# A minibinder against a plant PPR domain

The target comes from a PROP1-like pentatricopeptide repeat (PPR) protein of rosid plants. The site is a largely hydrophobic helical surface with adjoining loops, and the binder is a 63-residue helical miniprotein. All structures here are computed, and every verdict on binding comes from a prediction of the interface rather than a measurement.

Target sequence: MRNHGIWPDECSYNSLIQMFSGGDLVDHVRDLLSEMRAAGLKPKCQTFSSLIACYARLGKLSDAVDVYKEMTSAGVKSDEVVFGSLINGFTESGSVEEALRYFGMMEESGVSANKIVLLSLIKAYTKVGCLEGAQRVYEKIKELDGGPDNVVSNSILNLYADLGMIFEDRCVFDSLKENGGSDGFYLQQ

Starting binder: MKKEKREELEKELREKLKEFREKLKKNNSPPSFRLLRYLEAFYHFVQRNGDDFDHIELFLKFL

Predicted starting complex, target first:
């Protein structure tokens, strides 16, 4: 007897879970994961990240945390997608303390935050009124390759406006002076 | 997106799924039947969500 009774194989389960997670089909995702576990198979890192992202998008944060715990118990290292999904999910649900706790865990694991994660952290610090935290995160964004893009810069400007902060008019004036020559803005003698 | 492009992708999906169904039936095993059940469920999802080309393309990549 051929042992085809173990099909779908590990690759197929991982692909199916990623497909159904992308469609937010949680009931099928749970069934596939249960079958995979019953077969003694483990999800891959990308499959764990897809699951966590799916649960986080749907606000099912306890399910997302349960998957994260399974990932760490299996010895699979969490990546920036996993931490980013948890941080963003908790930030949007209003559980900012949990979001900041997962950022701390991200840093302890040596996982570098990308721009999307850093933007979520700015949102989190803004919700708790910690301007110093938001500014430190903004400085991290400036150090990344390419620095802030227009989307990130506009998000930060909106956050500063919400905090009652106004960008320095002299920075805008100095930029115009460099581009347009020194004569264009001698308005004040 | 254009209706014509969506219809082309759905046609390709039906053809590849038909081909895949024939492969699974040749495999003649209970696990192949379970896989087919999942593929039929995802196909039904794609049909109801016809404005989302990303799911059609992801399914095509699997097949």
């Amino acid at each position: 007897m051929r042992n085809h009774g173990i099909w779908p194989d590990e690759c197929s389960y991982n692909s199916l879970i990623q497909m159904f997670s992308g469609g937010d089909l949680v009931d099928h995702v749970r069934d596939l994961l249960s079958e995979m576990r019953a077969a003694g198979l483990k999800p891959k890192c990308q499959t764990f990240s897809s699951l966590i992202a799916c649960y986080a998008r749907l606000g099912k944060l306890s399910d997302a945390v349960d998957v994260y715990k399974e990932m760490t118990s299996a010895g699979v290292k969490s990546d920036e997608v996993v931490f980013g999904s948890l941080i963003n999910g908790f930030t949007e649900s209003g559980s900012v303390e949990e979001a900041l706790r997962y950022f701390g865990m991200m840093e302890e694991s040596g996982v570098s935050a990308n721009k999307i994660v850093l933007l979520s952290l700015i949102k989190a610090y803004t919700k708790v009124g910690c301007l110093e935290g938001a500014q430190r995160v903004y400085e991290k964004i400036k150090e990344l390759d390419g620095g802030p893009d227009n989307v990130v810069s506009n998000s930060i400007l909106n956050l500063y406006a919400d905090l009652g902060m106004i960008f320095e008019d002299r920075c805008v004036f100095d930029s115009l002076k460099e581009n347009g020559g020194s004569d264009g803005f001698y308005l004040q003698q | 997106m254009k209706k014509e492009k969506r219809e082309e992708l759905e046609k390709e999906l039906r053809e590849k799924l038909k081909e895949f169904r024939e492969k699974l039936k040749k495999n003649n095993s209970p696990p192949s039947f379970r896989l087919l059940r999942y593929l039929e469920a995802f196909y039904h999802f794609v049909q109801r969500n016809g404005d989302d080309f990303d799911h059609i393309e992801l399914f095509l990549k699997f097949l």

The binder's second helix runs from the target's Trp7 loop, past its Leu16, Phe20 and Glu35, to its Leu25. The third helix covers the target's Met19. Each design alters binder residues in the best design so far and is compared with it.

## The Trp7 loop and the helical face

Should the binder carry Pro31 to Leu and Phe59 to Met, its predicted affinity falls. Leu31 keeps proline's contact with the target's Trp7 and adds Pro8, while Met59 stays against the target's Met19. Nothing obvious is lost, so the contacts leave the drop unexplained.

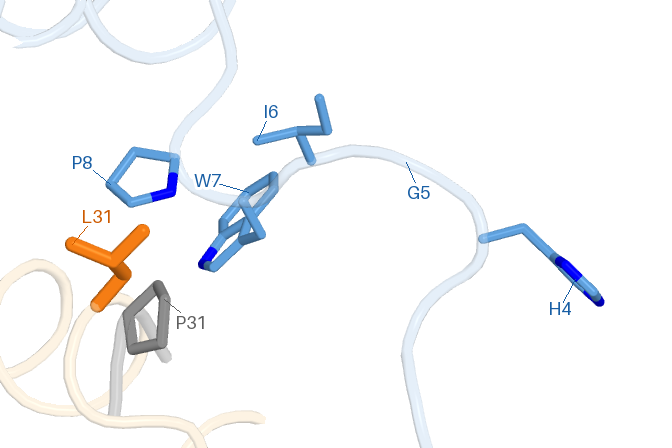
Pro31 to Leu beside the target's Trp7 and Pro8, with the old side chain gray, the new one orange and target residues blue. Dashes in these pictures mark polar contacts in a single prediction; the discussion ignores those that don't recur across predictions.

Tyr38 to Ile with Ala41 to Leu probably impairs binding severely, and the binder can no longer be placed reliably. Tyr38 had lain against the target's Phe20, His28 and Leu32 and hydrogen-bonded to its Glu35, with Ala41 also meeting His28. Isoleucine offers neither ring nor hydroxyl, though Leu41 may share the blame.

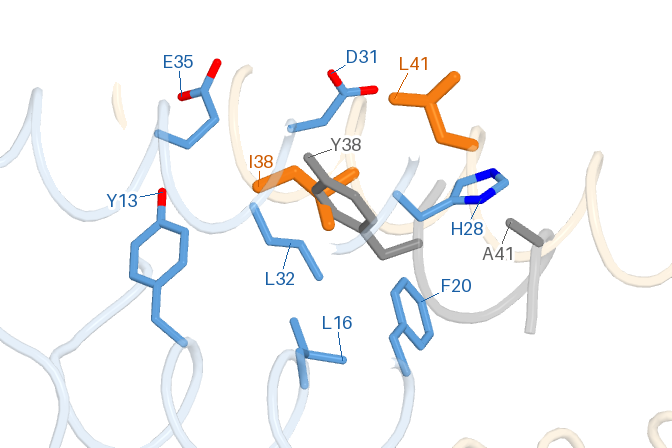
Tyr38 to Ile and Ala41 to Leu near the target's Phe20, His28, Leu32 and Glu35.

When Pro31 to Tyr and Phe62 to Ile are applied, binding should weaken sharply. No dependable complex emerges. Tyrosine may crowd the target's Trp7, and isoleucine may not span the target's Ser15, Leu16 and Met19 as Phe62 does.

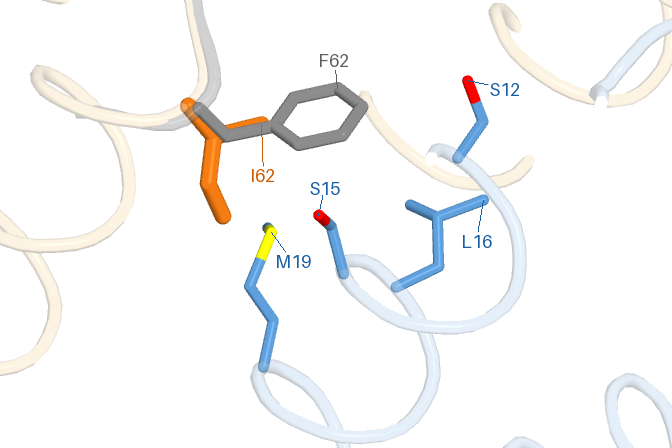
Phe62 to Ile, overlaid on the earlier pose, by the target's Ser15, Leu16 and Met19.

Introducing Tyr38 to Phe and Phe45 to Ala greatly lowers predicted affinity, leaving the binding mode uncertain. The first removes the hydroxyl available to the target's Glu35, and the second removes a ring covering its Gly23 and Leu25. Either could matter.

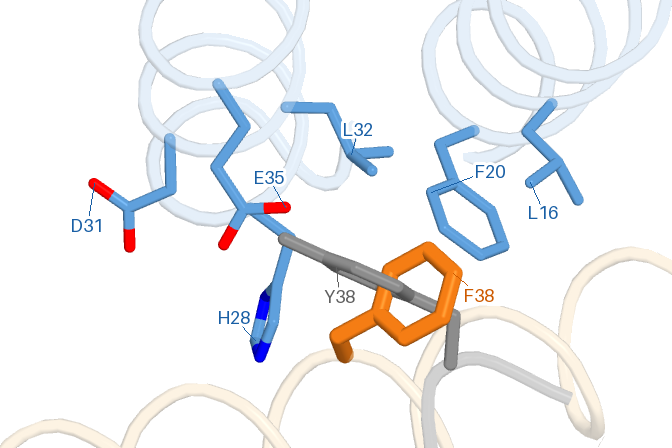
Tyr38 to Phe near the target's Phe20, Leu32 and Glu35.

With Asn27 to Ser and Pro31 to Ala, affinity is expected to rise. Position 27, in the first helix, makes no lasting target contact either way. Ala31 only grazes the target's Trp7, and the binder's His55 loses its hydrogen bond to the target's Gly22 backbone, so the contacts do not account for the gain. Both changes carry forward.

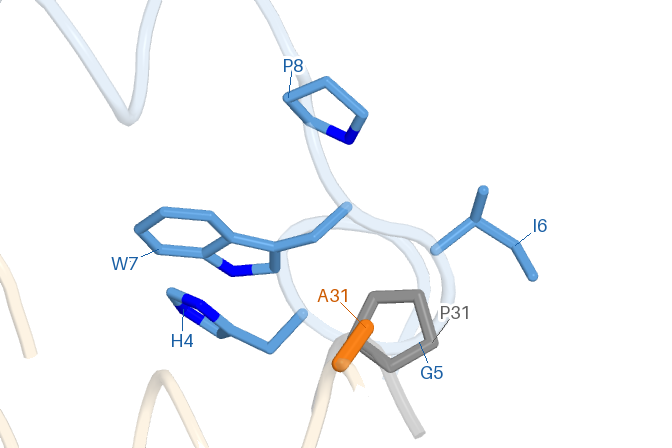
Pro31 to Ala beside the target's Trp7 and Pro8.

## The hydrophobic face around Leu16 and Phe20

Leu35 to Val with Phe42 to His probably costs a great deal of binding, and the placement becomes unreliable. Leu35 had touched the target's Trp7 and Leu16, and Phe42 its Met19, Phe20 and Leu25. Valine is shorter, and polar histidine seems ill suited to that greasy patch.

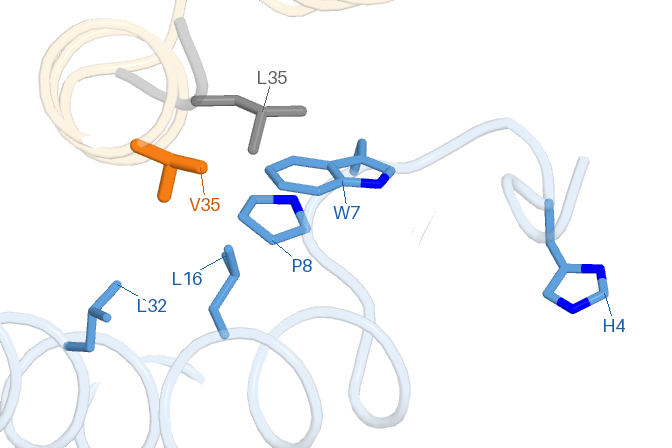
Leu35 to Val near the target's Trp7 and Leu16.

When Leu35 to Pro and Phe42 to Leu are applied, the interaction should weaken drastically. Again no clear pose results. Proline can distort the binder's helix, while leucine preserves hydrophobicity but has less surface for the target's Met19, Phe20 and Leu25.

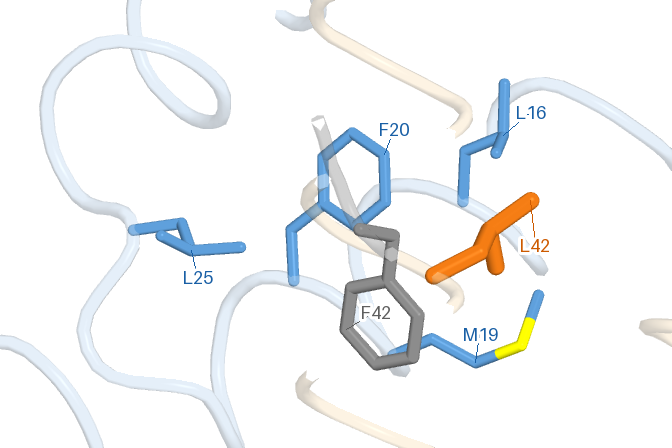
Phe42 to Leu by the target's Met19, Phe20 and Leu25.

Introducing Leu35 to Ser, Phe45 to Ala and Leu58 to Val lowers computed affinity steeply, with no trustworthy placement. All three shrink nonpolar side chains, which probably strips cover from the target's Trp7 and Leu16, its Gly23 and Leu25, and its Met19, respectively.

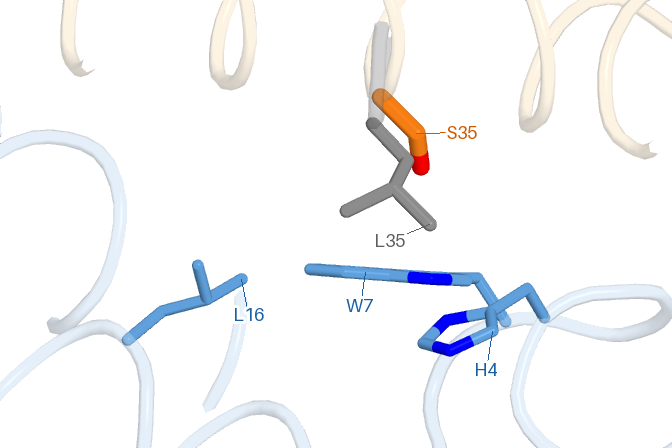
Leu35 to Ser, overlaid on the earlier pose, near the target's Trp7 and Leu16.

Should the binder carry Leu39 to Ala, Ala41 to Ile and Tyr43 to Phe, its predicted affinity rises. Ile41 keeps alanine's contact with the target's His28 and also reaches Phe20. Ala39 gives up a marginal touch on the target's Leu16, and position 43 has no consistent contact before or after.

The binder also seems to settle differently. Its Tyr38 leaves the target's His28, while its Ala31 now meets the target's Gly5 and Pro8 and forms a backbone hydrogen bond with Gly5. Alanine has the amide hydrogen that proline lacks, which may allow this. No single change can take the credit, and all three are kept.

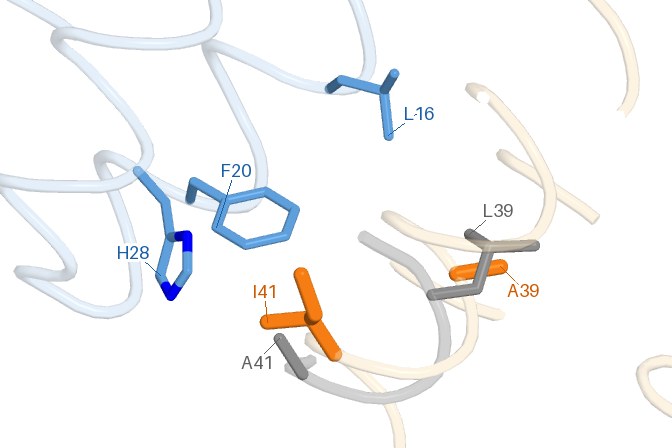
Ala41 to Ile and Leu39 to Ala by the target's Leu16, Phe20 and His28.

## Around Glu35 and Pro8

Arg34 to Ile with Tyr38 to Val probably impairs binding badly, and the complex becomes ill defined. Arg34 had lain along the target's Trp7 and Pro8, hydrogen-bonded to its Ile6 backbone and formed a salt bridge with its Glu35. Tyr38 also bonded to Glu35, and neither replacement can.

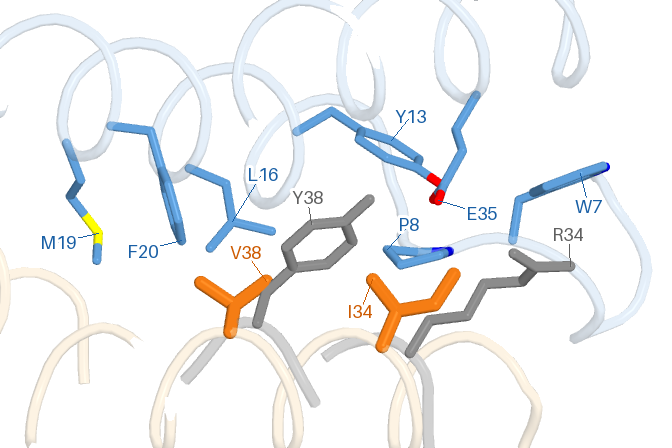
Tyr38 to Val and Arg34 to Ile, overlaid on the earlier pose, near the target's Trp7, Pro8, Phe20 and Glu35.

When Lys23 to Arg, Tyr38 to His and His55 to Asn are applied, binding should weaken greatly. Position 23 stays clear of the target, and position 55 still just brushes the target's Gly22 and Gly23. His38 retains the target's Leu16 and Leu32 and the hydrogen bond to Glu35, but loses Phe20. That suggests the hydrogen bond is insufficient without the larger ring.

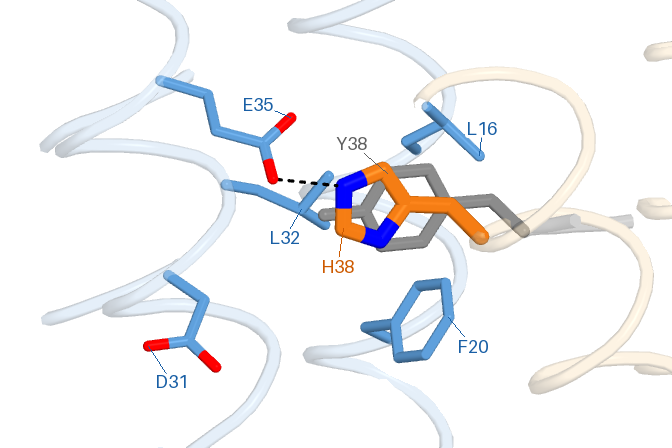
Tyr38 to His among the target's Leu16, Phe20, Leu32 and Glu35.

Introducing Arg34 to Val, Ile41 to Thr and Phe42 to Leu cuts predicted affinity heavily, leaving the pose in doubt. Valine cannot make arginine's polar contacts, and both other changes reduce the nonpolar surface facing the target's Phe20.

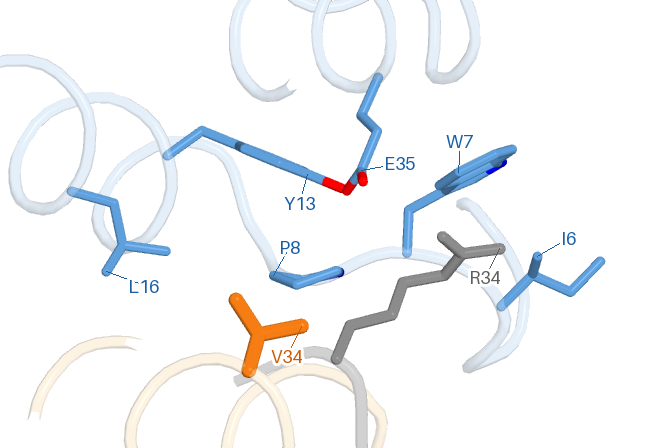
Arg34 to Val, overlaid on the earlier pose, near the target's Ile6, Trp7, Pro8 and Glu35.

With Pro30 to Ile, Arg34 to Lys and Ile41 to Trp, affinity is expected to fall a long way. The binder finds no convincing position, although lysine preserves the charge. Tryptophan may be too bulky against the target's Phe20 and His28, or replacing Pro30 may disturb its fit against the target's Ile6.

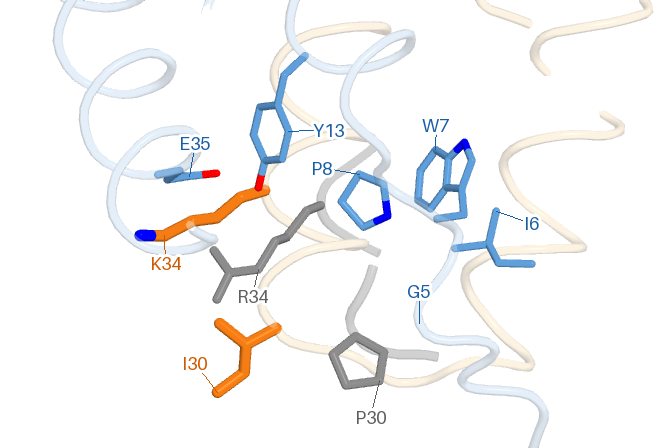
Arg34 to Lys and Pro30 to Ile by the target's Ile6, Trp7, Pro8 and Glu35.

Arg34 to Thr, Leu35 to Ile and Leu58 to Thr together probably make little difference to binding. Thr34 loses the salt bridge, the backbone hydrogen bond and the target's Trp7, keeping only Pro8. Ile35 retains the target's Pro8 and adds Ser12, and Thr58 still meets its Met19. Arginine is thus dispensable in this combination, so its loss need not explain the earlier setbacks. These changes are not carried forward.

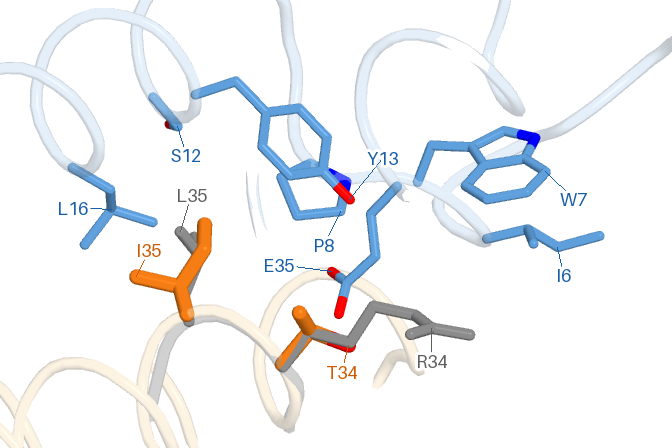
Arg34 to Thr and Leu35 to Ile near the target's Pro8, Ser12 and Glu35.

When Arg34 to Ser, Leu35 to Tyr and Phe42 to Val are applied, binding should weaken markedly. No reliable arrangement is found. Since position 34 can accept a small polar residue, the likelier causes are tyrosine crowding the target's Pro8 or valine uncovering its Met19, Phe20 and Leu25.

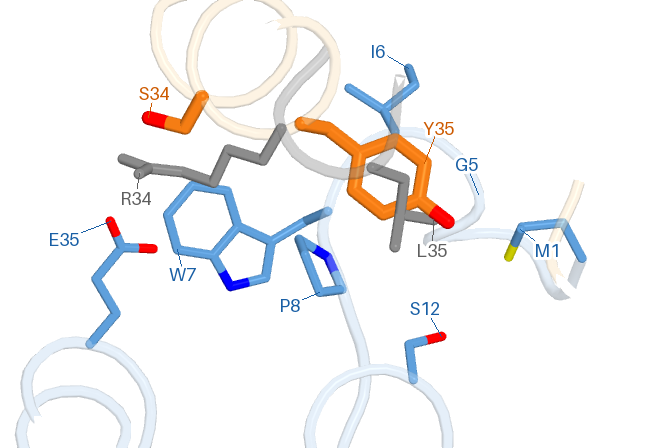
Arg34 to Ser and Leu35 to Tyr by the target's Trp7, Pro8 and Glu35.

## Pro8 and the Met19 patch

Introducing Pro30 to Leu, Leu35 to Phe and Phe62 to Ile greatly lowers modelled affinity, with the docking unresolved. Larger side chains replace those against the target's Ile6 and Pro8, and a smaller one faces its Ser15, Leu16 and Met19. All are hydrophobic, which points to shape as the problem.

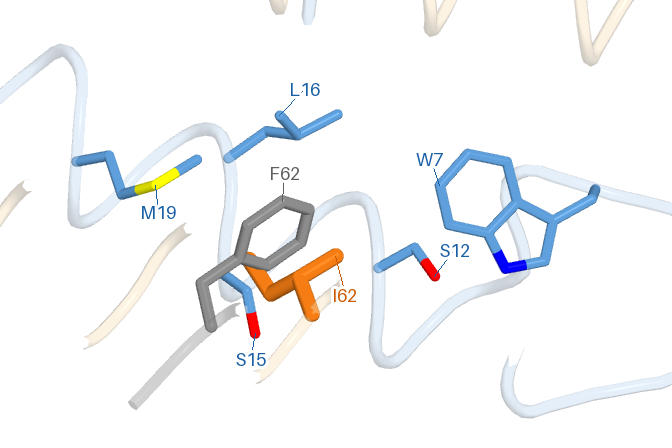
Phe62 to Ile by the target's Ser15, Leu16 and Met19.

Should the binder carry Leu35 to Tyr and Phe62 to Met, its predicted affinity falls sharply, again without a credible pose. Flexible methionine may be a poor substitute for a flat ring over the target's Ser15, Leu16 and Met19, but tyrosine beside its Pro8 is equally suspect.

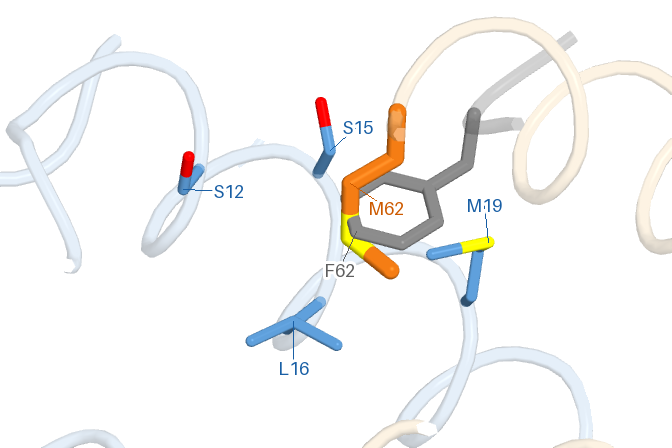
Phe62 to Met near the target's Ser15, Leu16 and Met19.

## What the target wants

The best design overall combines Asn27 to Ser, Pro31 to Ala, Leu39 to Ala, Ala41 to Ile and Tyr43 to Phe. Its interface is modelled with confidence, and it is predicted to bind far better than the starting binder.

Final binder: MKKEKREELEKELREKLKEFREKLKKSNSPASFRLLRYAEIFFHFVQRNGDDFDHIELFLKFL

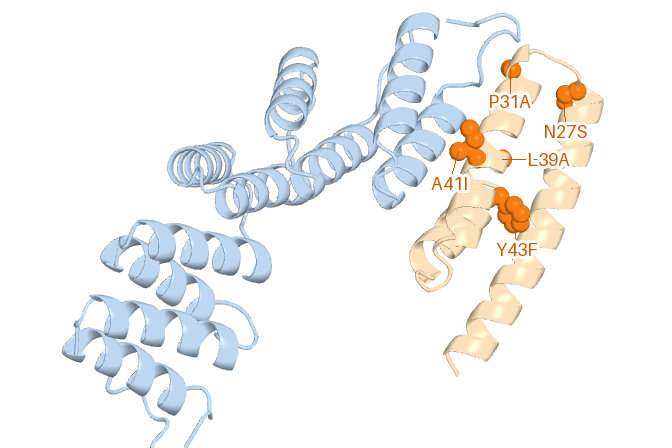
The final complex, with the target pale blue, the binder pale orange and side chains that differ from the start as orange spheres.

Because changes always came in groups, each positional preference is an inference. The predictions favor an aromatic framework on the binder: Tyr38 against the target's Leu16, Phe20 and Leu32 while bonding to Glu35, Phe42 over Met19, Phe20 and Leu25, Phe45 over Gly23 and Leu25, and Phe62 over Ser15, Leu16 and Met19. The binder's Leu58 and Phe59 complete the cover of Met19, and a medium hydrophobe such as Ile41 suits the target's Phe20 and His28.

Against the target's loop, they favor keeping the binder's Pro30, a small residue with a free backbone amide at 31, and leucine or isoleucine at 35. Arg34 makes useful-looking polar contacts, though threonine is tolerated in one combination. The predictions argue against replacing any of those four framework aromatics, putting bulk at 31, or giving position 35 a ring, a proline or a shorter side chain.